# Fitting a nanobody to an acidic, aromatic face of a DUF6984 protein

A surface that mixes carboxylates with exposed aromatic rings poses an awkward chemical problem. The rings offer hydrophobic area to bury, but covering them can strip water from the nearby acids, which then need new charged or hydrogen-bonding partners. The target here, a DUF6984 family protein from Sphingobacterium daejeonense, presented such a face across its strands and loops, and the binder was a nanobody. All structures and binding outcomes below were computed, and experiments might tell a different story.

Target sequence: MENRNLNIQEVLFVESLLKDTVEWKKYILQLRTAKIIDLNVKYCLRFLLQEYNYNDIETFGSNMLQKQVIDLDSVPVLISLDLDRNGNLYELDVWKSDFSDISINIFDTKVVVVNRH

Starting nanobody: QVQLVESGGGLVQAGGSLRLSCAASGATRYLKAMTWFRQAPGKEREFVAAVYIGNSLTTYLPSVKGRFTISRDNAKNTVYLQMSSLKPEDTAVYYCGGRPRAAIDTDINNLYWGQGTQVTVSS

A model of the two together, with the target as the first chain:
């Protein structure tokens, strides 16, 4: 696994999710200084925050939000933005519910589905 | 880690109903969604329905939408599949699946799977 920078589409997409959260300023700062641990899973982002030592990577703590977008074949694609046990950005998880390939571009900021925690 | 046990399968006539249950135990806090898949003899596993844990958002295979309902009981860590208007083509082994919270491989083989319960719909 190698670390990389987020690209502009990834940043814009995650920021669009964060803008409705109570602590959005905290998370946007974390996002803009983070790297990605590449999991080789399309659209999924595992965040490595600037203040974390690589060996101190935390585990899942909670869902901050969940969203849905409908793919071209009418099957939902489920989007989750999760926090670690310290309440810091952990993971963007994107999965199509029938496990088939995702046809739409998830990181297109025009794709919006409202879900609640 | 997570164990899934299906129940409620059986033999039913076309047009009839069955309710499948899937009890989850173990490290269930790591589940993001629970799913139903089915497999008829000689065929690949086929997605049937899924429910998000937390907001209860659901999705269905188009051919069962309107006939099948997935639901869950958080207190019992149990997911149900209410099947109605059953047809002979619904005959299959039905498997409960658990989708982990971490974004790992989205391959179907990385789910937690139950042992399956047979549903047979006679004409």

Residues are numbered sequentially along each chain, without an antibody numbering scheme. At the start, the nanobody's Lys32 and Arg99 paired with the target's Asp93, while its CDR loops and framework covered the target's Trp95, Phe99 and Phe60. Each mutant was made from the best design so far, the incumbent, and compared with it. Edits always refer to the nanobody.

## N55D

Asn55, in CDR2, formed a hydrogen bond with the target's Gln66. Replacing it with aspartate was predicted to diminish binding, so the starting design remained the incumbent. The nanobody shifted on the target, and Asp55 only grazed Gln66. The new charge may have been poorly compensated once that hydrogen bond was gone.

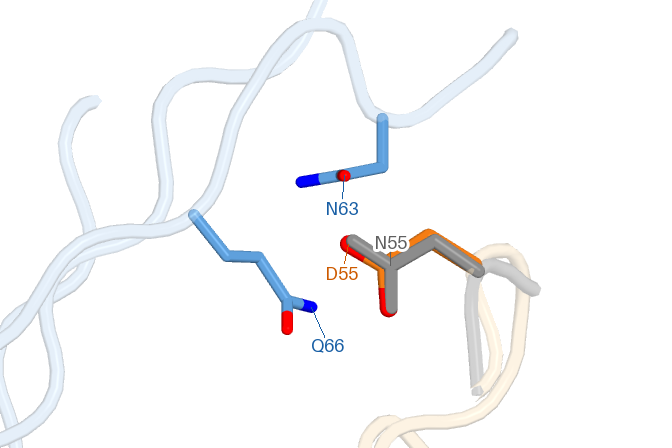
N55D near the target's Asn63 and Gln66, with the old binder overlaid on the new pose, the old side chain gray, the new one orange and target residues blue. Dashes in these pictures mark polar contacts in a single prediction; the text goes by what most predictions agree on, which may be fewer bonds.

## Y52V

Tyr52, also in CDR2, lay against the target's Gln66, Leu78 and Trp95. The valine mutant was predicted to bind better and became the incumbent. Val52 kept the hydrophobic contacts with Leu78 and Trp95 but left Gln66, and the nanobody's Asn55 lost its hydrogen bond there too. A compact side chain plausibly let the loop settle more comfortably on the strands.

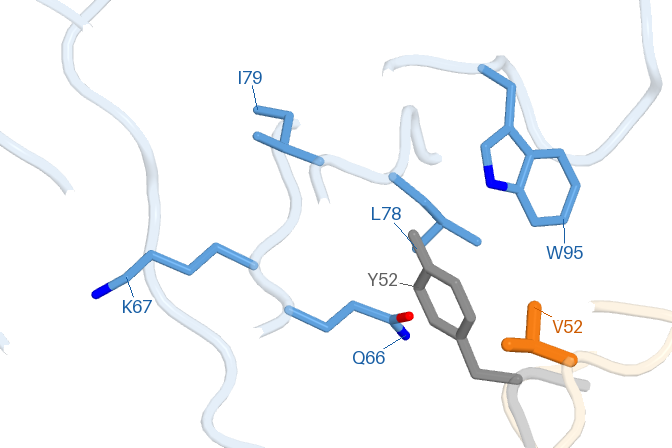
Y52V beside the target's Gln66, Leu78 and Trp95.

## R29N, N55R, L57V and T59G

In CDR1, Arg29 sat near another positive charge, the target's Arg85. In CDR2, Asn55 brushed the target's Gln66, Leu57 rested on its Pro76, and Thr59 touched its Ser97 and Asp98, hydrogen-bonding to the serine. Together, the edits were expected to hurt badly and were dropped. No reliable binding arrangement emerged, so the cause was uncertain, though trimming positions 57 and 59 may have removed support from CDR2.

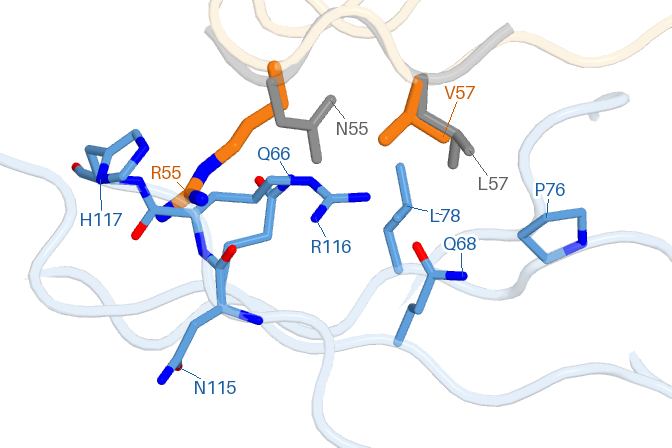
N55R and L57V, overlaid on the incumbent's pose, near the target's Gln66, Pro76 and Arg116.

## T35Y, L57F, T59R and L111N

Thr35 in CDR1 and Leu111 in CDR3 both touched the target's Phe99, while Leu57 and Thr59 covered its Pro76, Ser97 and Asp98. This mutant was predicted to bind far worse, and the incumbent stood. The model could not place it with confidence. Larger side chains may have crowded the interface, and asparagine makes a poor cover for an aromatic ring, but these effects could not be separated.

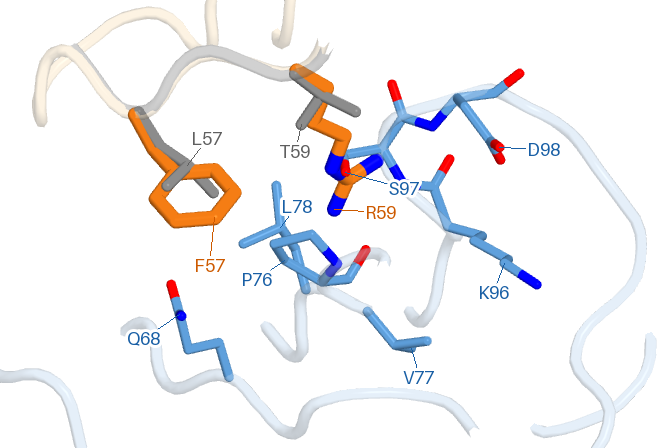
T59R and L57F, overlaid on the incumbent's pose, near the target's Pro76, Ser97 and Asp98.

## N55D on the Val52 background

With Val52 present, Asn55 made only glancing contact with the target's Gln66. This time aspartate left predicted binding about the same, and it was not adopted. Asp55 hydrogen-bonded to Gln66 and formed a salt bridge with the target's Arg116. Finding those partners may explain why the charge no longer carried a penalty, although they brought no clear gain.

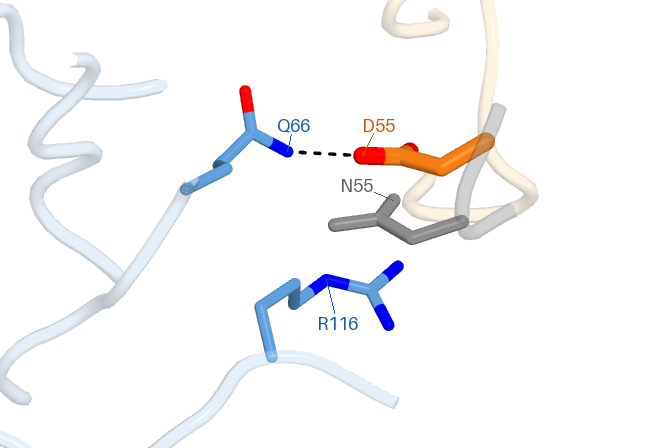
N55D with the target's Gln66 and Arg116.

## T35I, L57I, T59M and R99E

Thr35, Leu57 and Thr59 held their places against the target's Phe99, Pro76 and Ser97. The nanobody's Arg99, in CDR3, paired with the target's Asp93 and lay against its Trp95 and Phe99. The combination was predicted to diminish binding sharply and was discarded. No dependable complex was found. Putting a negative charge where Asp93 had a positive partner was an obvious suspect, but it was never tested alone.

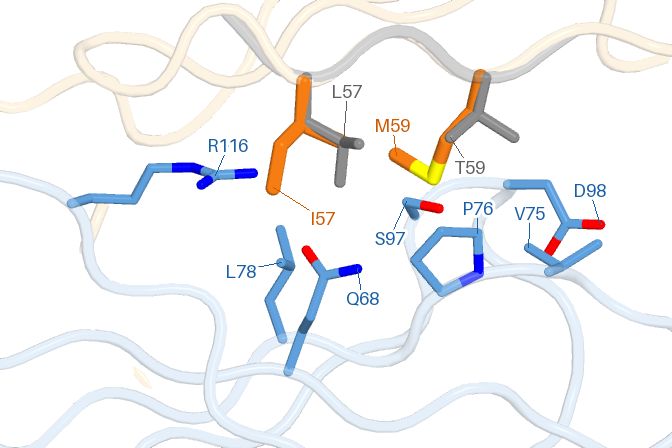
T59M and L57I, overlaid on the incumbent's pose, near the target's Pro76, Ser97 and Asp98.

## K32R and N55D

Lys32, in CDR1, formed salt bridges with the target's Asp82 and Asp93, and Asn55 still skimmed its Gln66. The pair of edits was predicted to boost binding, and both entered the incumbent. Arg32 kept the salt bridges and also pressed against Asp93 and Trp95, while Asp55 engaged Gln66 and the target's Arg116.

Because N55D alone had been neutral on this background, the gain probably came from Arg32 or from the pairing. Arginine's broad, flat guanidinium group can hydrogen-bond to several carboxylate oxygens at once, which suits neighboring acids.

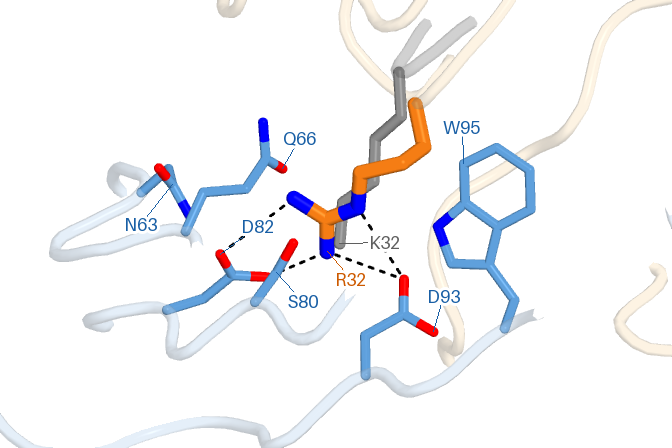
K32R among the target's Asp82, Asp93 and Trp95.

## I104L and L111Y

In CDR3, Ile104 touched the target's Leu39 and Leu111 touched its Phe99. The prediction was for much worse binding, so neither edit was kept. Leu104 only brushed the target's Arg46. Tyr111 still reached Phe99, but the nanobody's Phe47 lost that ring and its Val52 lost the target's Leu78. The bulkier tyrosine may have pushed the surfaces out of register.

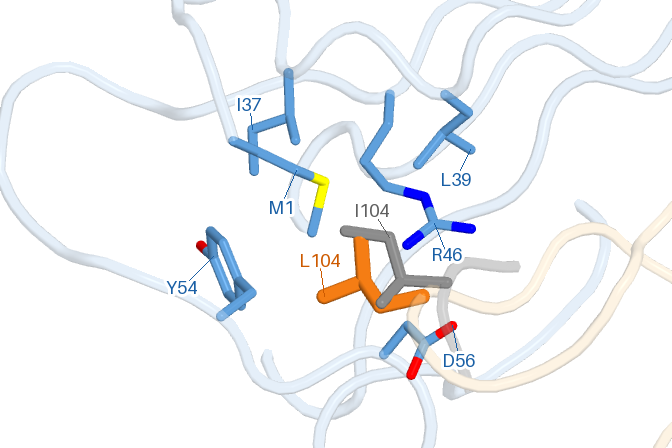
I104L near the target's Ile37, Leu39 and Arg46.

## G54V, R101P, A102P and A103S

Gly54, in CDR2, had no lasting contact with the target. In CDR3, Arg101 lay on the target's Phe60 and paired with its Glu91, Ala102 loosely approached its Leu39, Arg46, Glu91 and Asp93, and Ala103 made a backbone hydrogen bond to Glu91. These edits were expected to help, and the mutant became the incumbent.

Pro101 kept the Phe60 contact without the salt bridge, and Pro102 nestled against the target's Leu39, Cys44, Glu91 and Asp93. Ser103 hydrogen-bonded to its Tyr90 and Glu91, while Val54 hardly engaged. Elsewhere, the nanobody's Arg32 left Trp95 and its Asp55 lost the bond to Gln66. Prolines restrict backbone motion and may have held CDR3 in a well-fitting shape, though the credit belonged to the whole set.

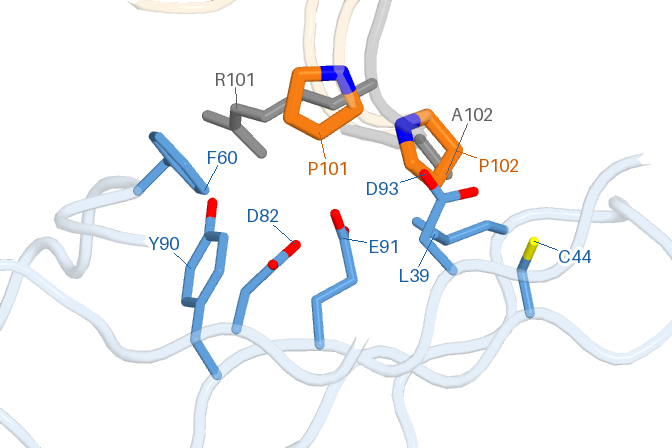
A102P and R101P near the target's Leu39, Cys44, Phe60, Glu91 and Asp93.

## Y30I and I104L

Tyr30, in CDR1, leaned on the target's Phe60, and Ile104 now had no persistent partner. Predicted binding hardly changed, and the incumbent stayed. Ile30 touched the target's Phe60 and Ile57, and Leu104 reached its Ile37, but the nanobody's Ser103 lost its bond to Tyr90. An aliphatic side chain apparently could serve at position 30.

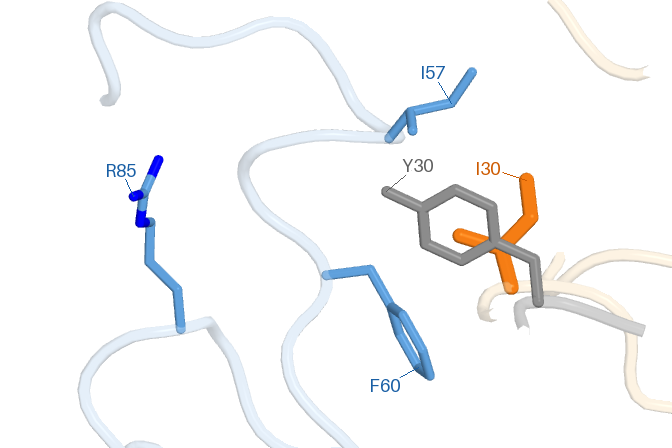
Y30I beside the target's Ile57, Phe60 and Arg85.

## I53V and I104L

Neither Ile53 in CDR2 nor Ile104 in CDR3 touched the target consistently. The mutant was predicted to bind about as well as the incumbent and was set aside. Val53 stayed clear of the target, while Leu104 picked up its Leu39 as the nanobody's Pro102 let go, and Ser103 lost its bond to Glu91. The gains and losses may simply have cancelled.

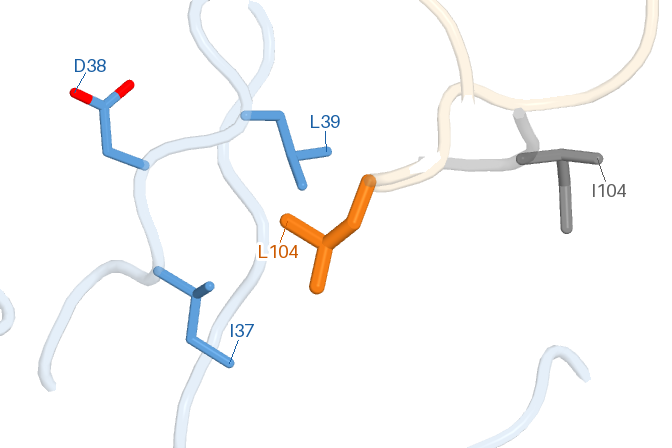
I104L near the target's Ile37, Asp38 and Leu39, with the old binder overlaid on the new pose.

## Y30H, A50K, D55A and S103D

Tyr30 touched the target's Phe60, and Ala50 in CDR2 sat just within reach of its Ser97 and Phe99. Asp55 paired with its Arg116, and Ser103 bonded to its Tyr90 and Glu91. A steep loss of binding was predicted, leaving the incumbent in place. With no trustworthy structure, explanations were tentative: Lys50 could have forced a charge into a tight space, and Asp103 could have repelled Glu91.

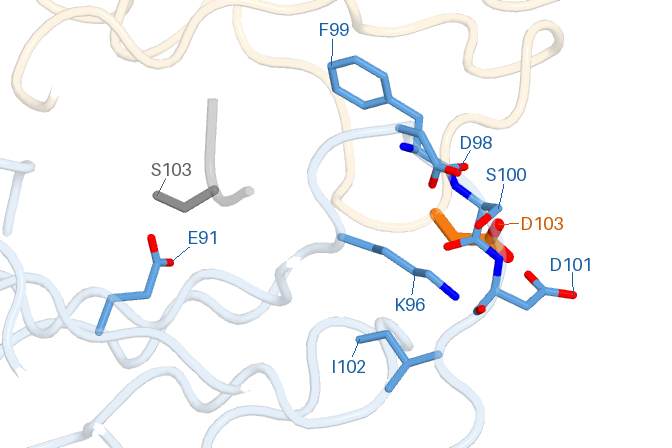
S103D, overlaid on the incumbent's pose, with the target's Glu91, Asp98 and Phe99.

## P100A and D105S

Pro100 and Asp105 lay in CDR3 without regular target contacts. Changing them was expected neither to help nor to hurt, and the edits were not retained. The replacements also stayed off the target, which probably explained the tolerance, although the nanobody's Pro102 slipped away from the target's Leu39.

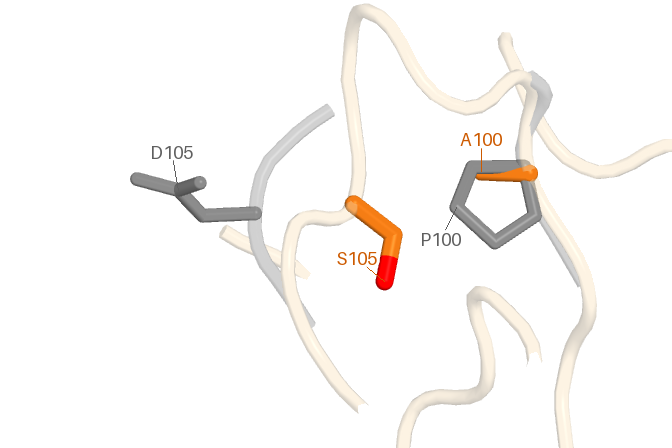
P100A and D105S, with no target residue near enough to be drawn.

## I104L

Here Ile104, which had no firm hold on the target, was edited alone. Predicted binding was essentially unchanged, so isoleucine stayed. Leu104 found no stable partner either, and the nanobody's Ser103 lost its bond to the target's Tyr90. This cast more suspicion on L111Y for the earlier loss, though CDR3 had changed in between.

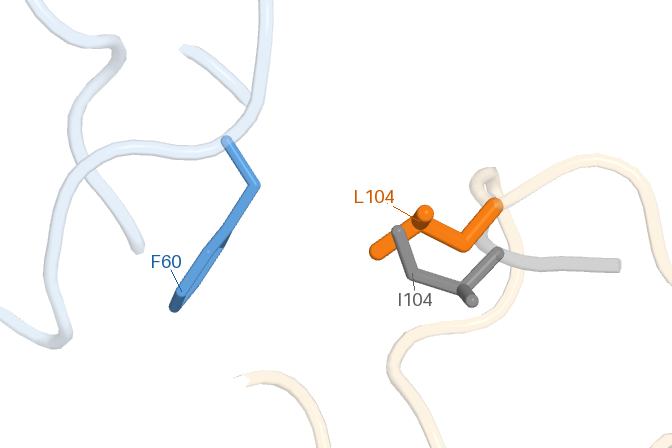
I104L with the target's Phe60.

## Y30W and A33M

In CDR1, Tyr30 met the target's Phe60 and Ala33 sat against its Trp95. Enlarging both was expected to hurt considerably, and the incumbent held. Trp30 still touched Phe60, and Met33 spread across the target's Trp95, Ser97 and Phe99. Meanwhile, the nanobody's Pro102 lost Leu39 and its Ser103 lost Glu91. The added bulk may have disturbed how CDR3 seated, despite the wider contact.

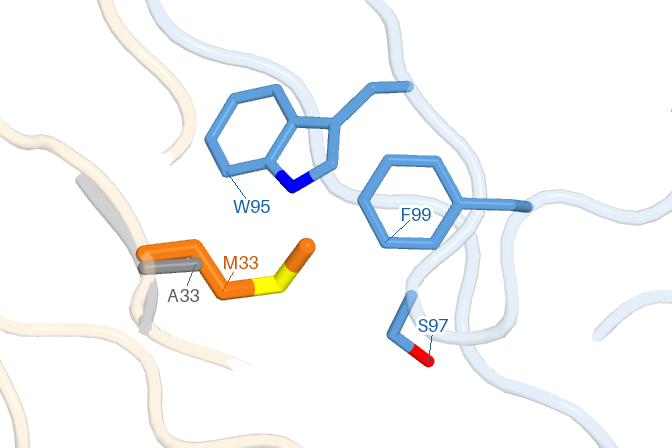
A33M against the target's Trp95, Ser97 and Phe99.

## R32M, A33W, A50Y and S103K

Arg32 bridged the target's Asp82 and Asp93, Ala33 rested on its Trp95, Ala50 bordered its Ser97 and Phe99, and Ser103 bonded to its Tyr90 and Glu91. The mutant was predicted to bind much worse and was rejected. Its placement was too uncertain to interpret. Removing the acids' positive partner and putting large rings in alanine-sized spaces were both plausible causes.

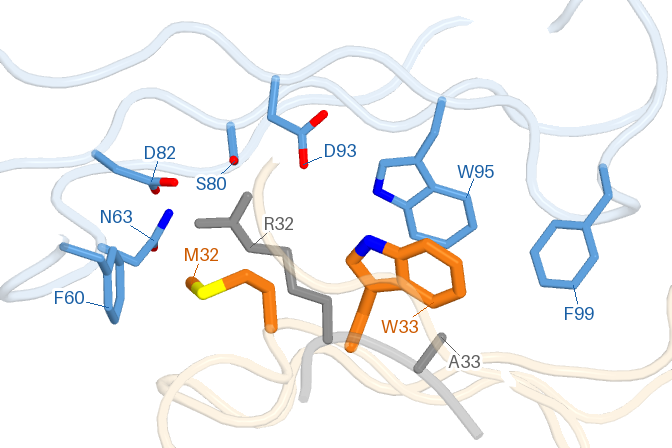
R32M and A33W, overlaid on the incumbent's pose, near the target's Asp82, Asp93 and Trp95.

## The resulting design

The best design overall carried K32R, Y52V, G54V, N55D, R101P, A102P and A103S. It was predicted to bind far better than the starting nanobody, with a confidently modelled interface.

Final nanobody: QVQLVESGGGLVQAGGSLRLSCAASGATRYLRAMTWFRQAPGKEREFVAAVVIVDSLTTYLPSVKGRFTISRDNAKNTVYLQMSSLKPEDTAVYYCGGRPPPSIDTDINNLYWGQGTQVTVSS

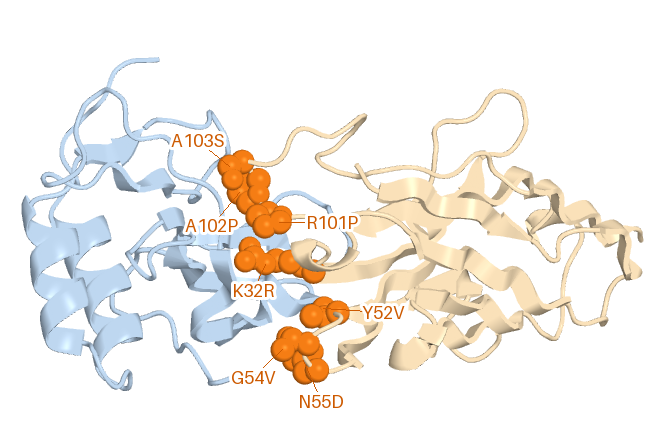
The whole final complex, with the target pale blue, the binder pale orange and side chains that differ from the start as orange spheres.

## What the target wants from a binder

The predictions favored positive charge facing the target's Asp82 and Asp93, supplied by the nanobody's Arg32 and Arg99. Beside those acids, they favored compact nonpolar side chains: Ala33 on the target's Trp95, and Val52 on its Trp95 and Leu78. The nanobody's Thr35, Phe37, Phe47 and Leu111 surrounded the target's Phe99, while its Leu57 and Thr59 covered the target's Pro76, Ser97 and Asp98.

In CDR3, the favored combination was Pro101 against the target's Phe60, Pro102 against its Leu39 and Cys44, and a small hydrogen-bonding Ser103 by its Glu91. Aspartate at nanobody position 55 was acceptable when it could reach the target's Arg116. Positions 53, 100, 104 and 105 tolerated the modest changes tried on the final background, and position 30 accepted isoleucine.

The predictions disfavored mutants that removed the positive charge at nanobody position 32 or 99, added bulk at 33, 35 or 50, replaced Leu57, Thr59 or Leu111, or put a charge at 103. Each of those changes came with other edits, so they are cautions rather than individually established rules.